The target was a helicase from Frankiaceae, possibly a single domain of it: MNNEPQIAAADRARRRERLEHSVQQLSDAQVQADEDEFRLGLAALREFSHNHGHTRVPDGQLDPSGFPLATWVAGQRVAHLEDRLPPARRSALERIPGWQWEPATQR

The starting binder was a nanobody, numbered sequentially along its chain: QVQLVESGGGLVQAGGSLRLSCAASGFTLPILQMAWYRQAPGKEREWVAAIFAGRVGPKYADSVKGRFTISRDNAKNTVYLQMNSLKPEDTAVYYCYVFTDEKYWGQGTQVTVSA

The predicted pose of the binder on its target:
């Protein structure tokens, strides 16, 4: 019998557990800096959505203020796919008008 | 009360250097981004360089990469722009920018680069 579904579930559980341990061991300053970066990315994405009507940020594009929005958005989508995105961050992104976890029909 | 105090502008010959400073005070929310913009006569304000909260390193407009360096002194809540190898096309009013959940602008400092 192939254990692929059980192995996949265990892998997700181990990744989640490691994430929780890493957050517990980070200094308060590092935790705050990570939260501040997320708020900045979310603000930039909100402005992009408002101006363009969608969230398909062109590859390599910077926000008008120089924030690397395309890279940051891609990172959020990857974290979600790998079950590493905290629920509060998932919810915040889902509230952005036009947000899609899989915006491209391809690959 | 929020204040952004810019300094360091002036007149310099092409090839020269200037260092701009912007001291930020009175902010009650975390500062997420500090940046420099510039506006030449008859042109739109353009982004020059930024420094961000978190692990994103400093970023620069293509026109200034390798010549300008942005840095921050967290203890003084001050951002700097070291401008080297200045060119006449760098002539502009340079504005300090701070983002929290709102955008804040300084009054600007003039940089003039003579041929």
């Amino acid at each position: 019998m192939n254990n692929e579904p059980q192995i996949a579930a265990a892998d997700r559980a181990r990744r989640r557990e490691r994430l929780e341990h890493s957050v517990q061991q980070l200094s308060d300053a590092q935790v705050q800096a990570d939260e501040d970066e997320f708020r900045l990315g979310l603000a930039a994405l909100r402005e992009f959505s408002h101006n363009h009507g969608h969230t398909r940020v062109p590859d390599g594009q910077l926000d008008p203020s120089g924030f690397p929005l395309a890279t940051w958005v891609a990172g959020q989508r990857v974290a979600h796919l790998e079950d590493r995105l905290p629920p509060a961050r998932r919810s915040a992104l889902e509230r952005i008008p036009g947000w899609q976890w899989e915006p491209a029909t391809q690959r | 009360q929020v204040q952004l105090v810019e300094s360091g502008g002036g007149l310099v010959q092409a090839g020269g250097s200037l260092r701009l400073s912007c001291a930020a005070s009175g902010f009650t929310l975390p500062i997420l981004q500090m940046a420099w913009y510039r506006q030449a006569p008859g042109k739109e304000r353009e982004w020059v360089a930024a420094i961000f909260a978190g692990r994103v390193g400093p970023k620069y407009a293509d026109s200034v990469k390798g010549r300008f360096t942005i840095s921050r002194d967290n203890a003084k809540n001050t951002v700097y722009l070291q401008m080297n190898s200045l060119k006449p096309e760098d002539t502009a009013v340079y504005y300090c920018y701070v983002f929290t959940d709102e955008k804040y602008w300084g009054q600007g400092t003039q940089v003039t680069v003579s041929a």

All structures and outcomes described here were computed, and none rests on a measurement of binding.

The first trial, A50F in CDR2, was predicted to destabilize the complex severely. In the starting design, which served as the baseline, A50 only grazed S65 in a target loop. The mutant could not be placed reliably on the target, so its contacts were unknown, but a phenyl ring probably needed more room than this position offered.

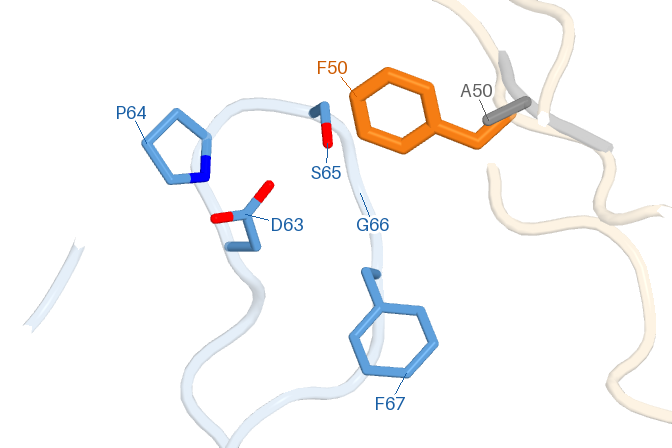
A50F overlaid on the baseline pose near target S65 and G66, with the old side chain in gray, the new one in orange and target residues in blue. In every panel, a dashed line is a polar contact in that particular model; the text follows the consensus of the predictions, so the two can differ.

F99I, in CDR3, was predicted to destabilize the complex greatly. F99 had rested against L40 and A43, a nonpolar patch on a target helix, and the mutant had no dependable pose. Isoleucine is also hydrophobic, but its shorter, branched side chain may not have covered the patch as the flat ring did.

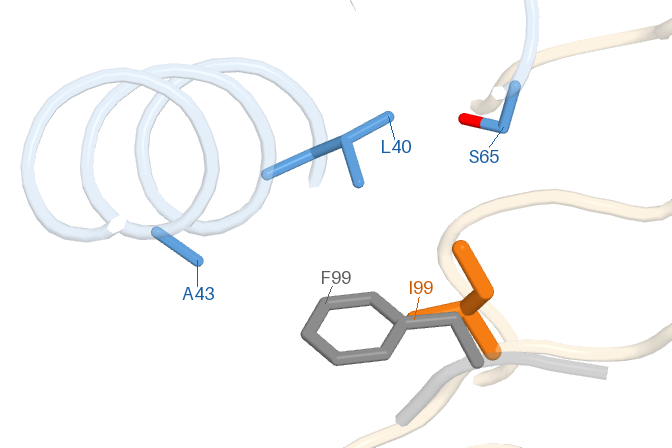
F99I beside target L40, A43 and S65.

The CDR1 mutation L32F was predicted to cause a large loss of stability in the complex. L32 had lain against D36, R39 and L40 of the target helix, where it could meet both the leucine and the carbon portions of the charged side chains. The mutant's placement was uncertain, and the wider, rigid ring may have fitted this surface poorly.

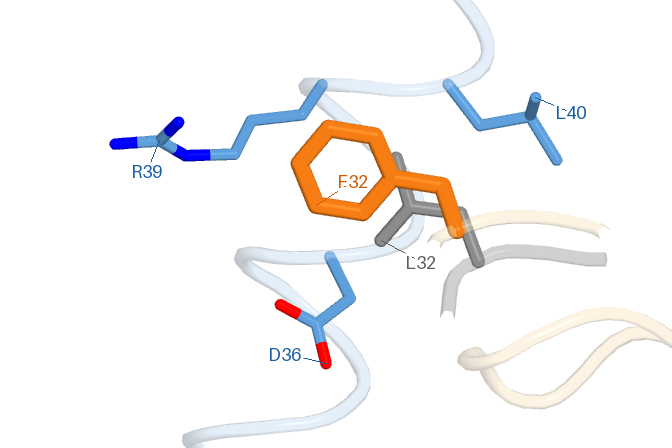
L32F with target D36, R39 and L40.

At the same position, L32P was predicted to destabilize the complex, though less severely. Again no trustworthy pose emerged. Proline lacks the reach of leucine and constrains the backbone, so it may have withdrawn from target D36, R39 and L40 or altered the shape of CDR1.

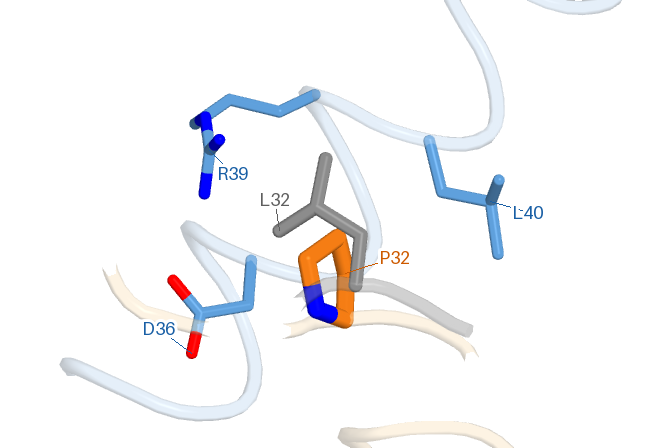
L32P with target D36, R39 and L40.

With F99D, the complex was predicted to be strongly destabilized, and the binder's position was left unresolved. The mutation put a short carboxylate where a ring had covered target L40 and A43. Neither side chain can compensate a buried charge, and together with F99I the result suggested a need for a broad nonpolar group here.

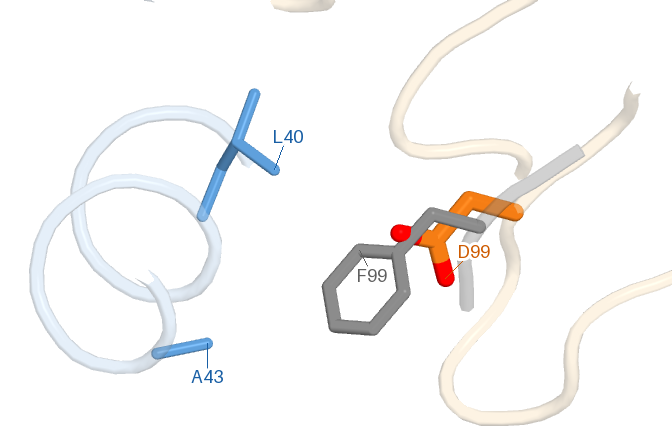
F99D facing target L40 and A43.

A53Y, in CDR2, was predicted to destabilize the complex. The methyl group of A53 had sat against target D36, whereas the tyrosine variant yielded no reliable arrangement. A small side chain may be what allowed the loop to lie so close to the helix.

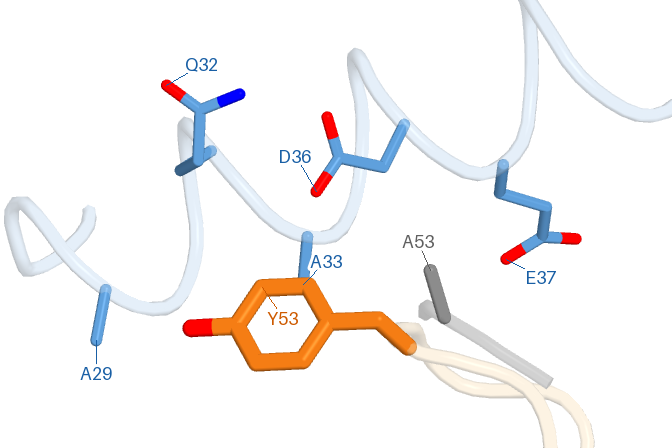
A53Y near target A33, D36 and E37.

Marked destabilization of the complex was predicted for F52M. In the baseline, F52 of CDR2 bridged L40 on the target helix and G66 and F67 in the target loop. The mutant could not be positioned with confidence. Methionine kept the hydrophobic character, so that property alone was apparently insufficient at this junction.

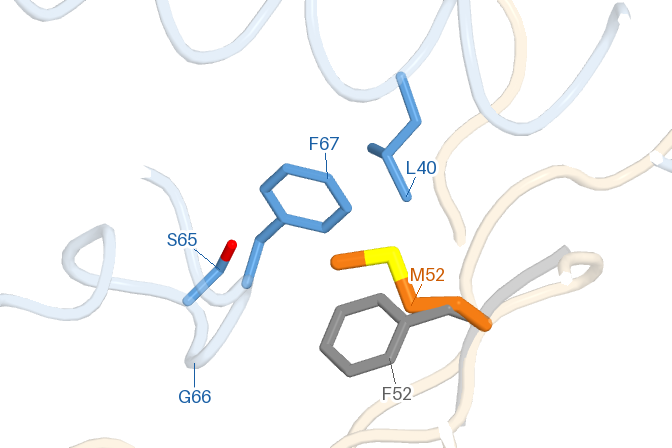
F52M overlaid on the baseline pose, with target L40, G66 and F67.

V56M, also in CDR2, was predicted to destabilize the complex. V56 had touched target E37 and P68, and methionine kept both contacts while also reaching F67. The contacts therefore did not explain the loss, although ordering a flexible side chain carries a cost that a small gain in surface may not repay.

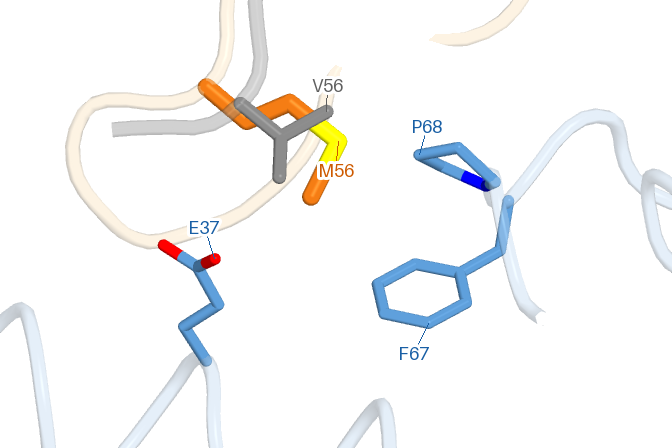
V56M against target E37, F67 and P68.

The A50H trial was predicted to destabilize the complex sharply and gave no credible pose. Histidine can form hydrogen bonds, but like phenylalanine it placed a ring where alanine had just brushed target S65. The similar outcomes of a polar and a nonpolar ring pointed to size as the likely problem.

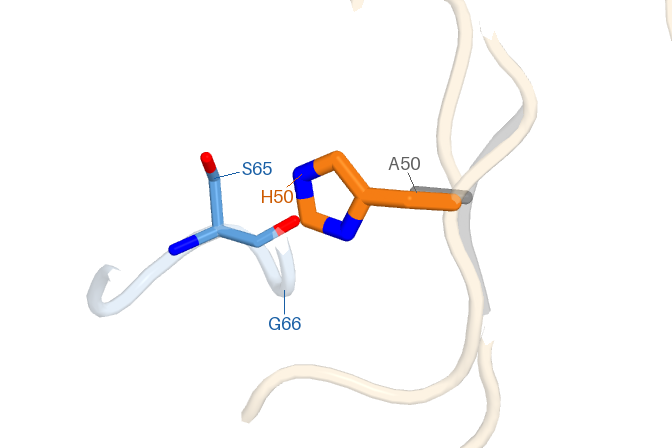
A50H overlaid on the baseline pose beside target S65 and G66.

For Q33L, in CDR1, the prediction was a much less stable complex. The binder's Q33 had played two roles, leaning on target L40 and forming a hydrogen bond with the backbone of S65. The mutant's pose was undetermined, but a leucine side chain cannot make that bond and may have left a polar backbone group without a partner.

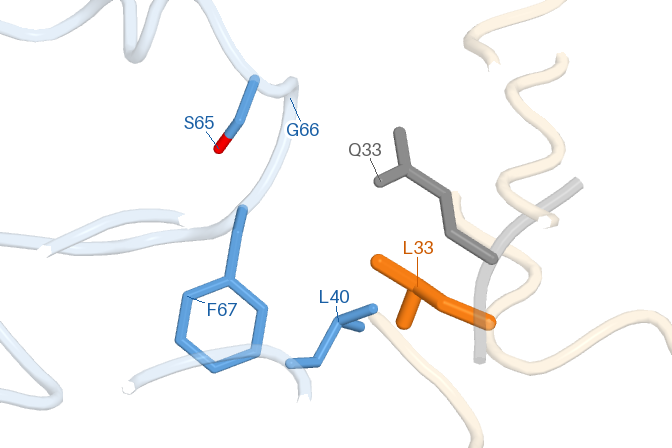
Q33L between target L40 and the S65 to F67 segment.

G54K, in CDR2, was predicted to destabilize the complex substantially. G54 had made only glancing contact with target A33 and E37, and no firm placement was found for the mutant. Although lysine might seem suited to a nearby glutamate, the loop may have depended on the small size or backbone freedom of glycine.

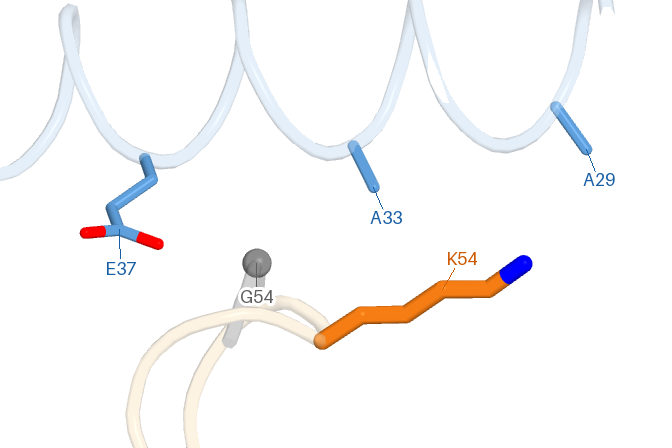
G54K overlaid on the baseline pose near target A33 and E37.

Introducing P30D into CDR1 was predicted to destabilize the complex heavily. P30 had lain at the margin of the interface, just reaching target D36 and R39, and the mutant had no reliable pose. Aspartate could in principle pair with R39, but repulsion from D36 or the loss of proline's rigidity may have mattered more.

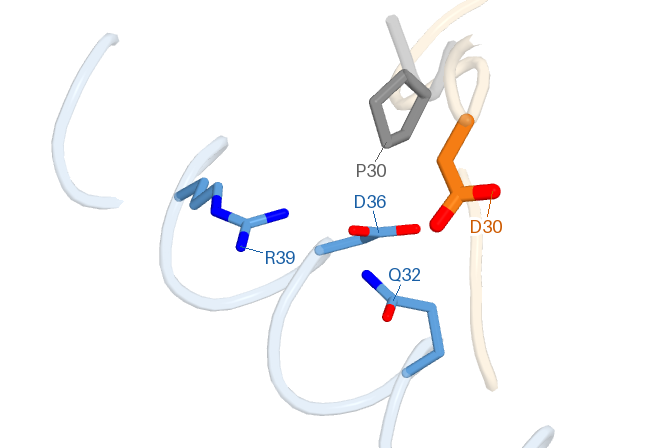
P30D overlaid on the baseline pose near target D36 and R39.

Q33S was predicted to leave the complex far less stable, with the binder's placement in doubt. Serine retained the ability to form hydrogen bonds, but it was probably too short to bond to the backbone of target S65 while also covering L40, as glutamine had.

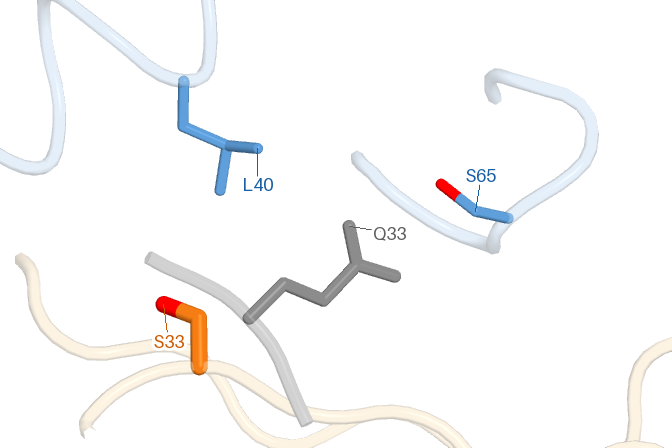
Q33S overlaid on the baseline pose, with target L40 and S65.

Severe destabilization of the complex was predicted for Q33N, which likewise could not be docked convincingly. Asparagine carries the same amide as glutamine on a chain one methylene shorter. Read alongside the leucine and serine variants, this suggested that both the polar tip and its reach toward target S65 mattered.

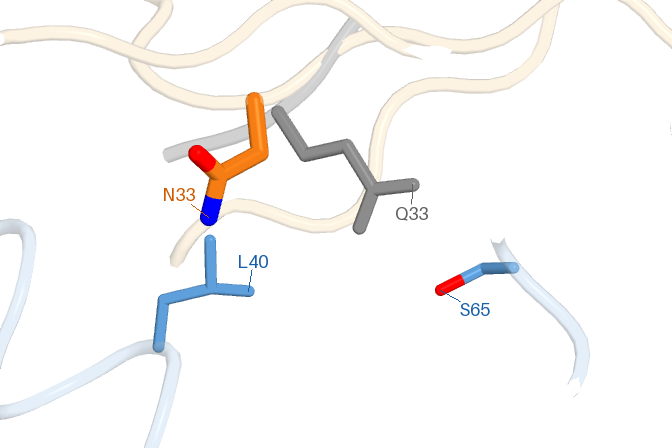
Q33N overlaid on the baseline pose, with target L40 and S65.

R55K, in CDR2, was predicted to stabilize the complex. R55 had formed a hydrogen bond to target E37 through its backbone, and K55 did the same. The mutation preserved a positive charge beside an acidic stretch of the helix, but the unchanged contact offered no explanation for the gain. R55K was carried forward into the baseline.

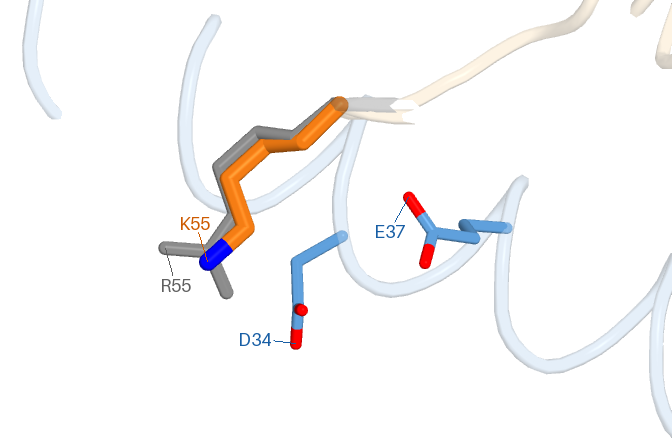
R55K near target D34 and E37.

On this baseline, F52N was predicted to stabilize the complex. Like the phenylalanine, N52 lay against target L40 and F67, but the simple contact with G66 became a hydrogen bond to its backbone. The binder's Q33 also came to rest against target S65. A compact amide probably suited the exposed loop backbone, supplying a bond that neither the phenylalanine nor the methionine side chain could offer. The baseline now held R55K and F52N.

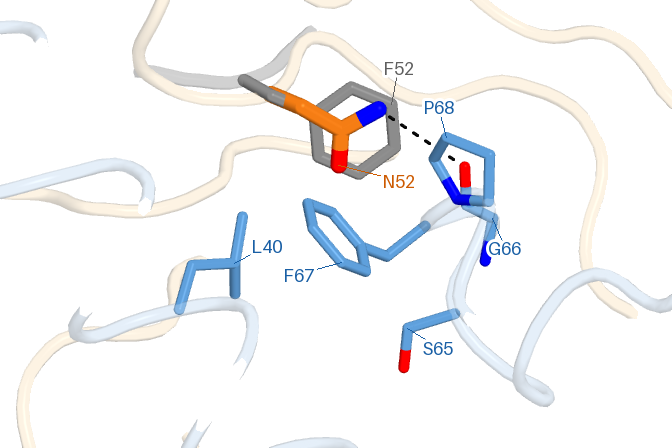
F52N among target L40, G66 and F67.

Tried again on the updated baseline, Q33N was predicted to destabilize the complex greatly. The binder's Q33 had by now been in contact with both target L40 and S65 while keeping its hydrogen bond to the S65 backbone. The mutant again lacked a dependable pose, suggesting that the changes in CDR2 had not relaxed the need for glutamine's length.

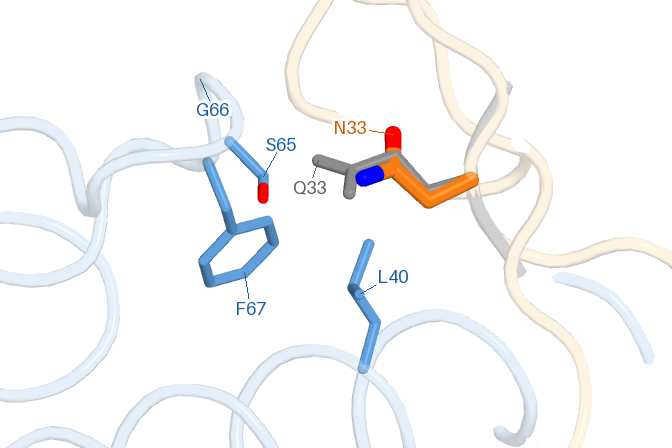
Q33N overlaid on the updated baseline pose, with target L40, S65 and G66.

For L32K, a steep loss of stability in the complex was predicted, and the binder could not be located reliably. L32 had still been seated against target D36, R39 and L40. Lysine might have paired with D36, but it would also have brought a positive charge close to R39 and given up a branched nonpolar tip. With the phenylalanine and proline results, this implied a preference for the size and shape of leucine.

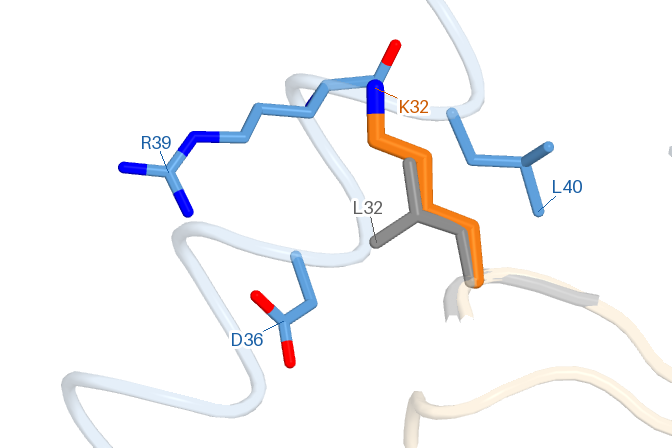
L32K overlaid on the baseline pose, with target D36, R39 and L40.

V56F was predicted to stabilize the complex. In the baseline, V56 had touched only target P68, whereas F56 extended across E37, F67, P68, T71 and W72. The binder's K55 also gained a salt bridge to target E37. A rigid ring plausibly suited this proline and its aromatic neighbours, reaching T71 and W72 as the flexible methionine had not in the earlier baseline. The mutation was retained.

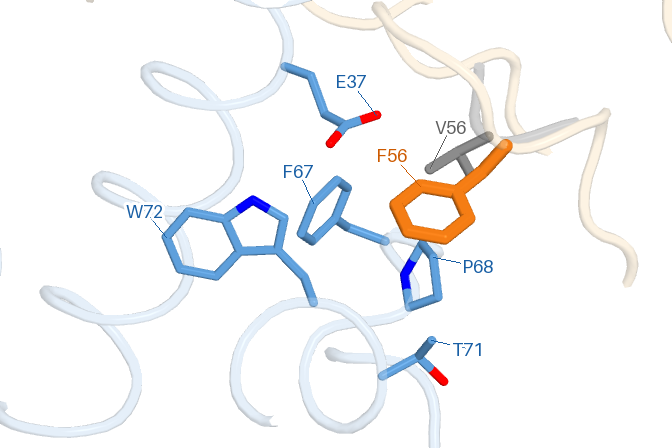
V56F against target E37, F67, P68, T71 and W72.

The best design overall combined F52N, R55K and V56F, all in CDR2. It had a confidently modelled interface and was predicted to form a far more stable complex than the starting nanobody. Its sequence was: QVQLVESGGGLVQAGGSLRLSCAASGFTLPILQMAWYRQAPGKEREWVAAINAGKFGPKYADSVKGRFTISRDNAKNTVYLQMNSLKPEDTAVYYCYVFTDEKYWGQGTQVTVSA

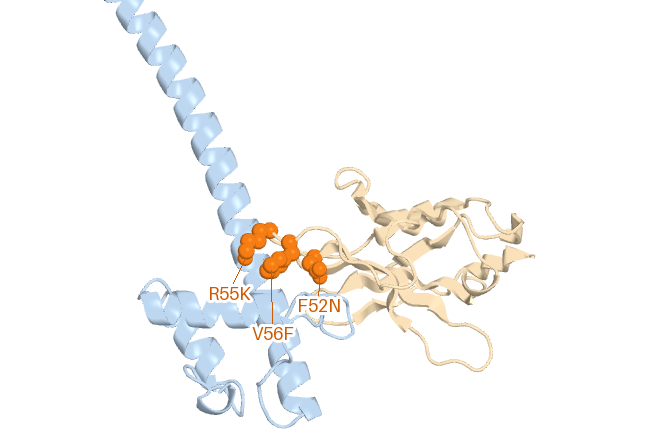
The whole final complex, with the target in pale blue, the binder in pale orange and the side chains that differ from the start as orange spheres.

Taken together, the predictions favored a binder that covered the target helix around L40 with closely fitted side chains. Binder L32 served best against D36, R39 and L40, and the ring of binder F99 against L40 and A43. Along the neighbouring target loop, they favored hydrogen bonds to the backbone, from the binder's Q33 to S65 and from its N52 to G66. In the final model, Q33 made a further hydrogen bond to target S65, and the framework residues Y37 and W47 supported the same loop, with W47 also bonding to the S65 backbone. These framework contacts were never tested by mutation.

The predictions also favored an aromatic ring at binder position 56, facing target F67, P68, T71 and W72, and lysine at position 55, which came to pair with target E37. A salt bridge from binder K103 to target E47 and the contact of binder K59 with target L62 and P68, both untested, completed the interface. The changes to avoid, on these predictions, were bulky side chains at binder positions 50, 53 and 54, aspartate in place of P30, methionine at 52 or 56, a shorter or nonpolar residue at 33, and any of the tested departures from L32 and F99.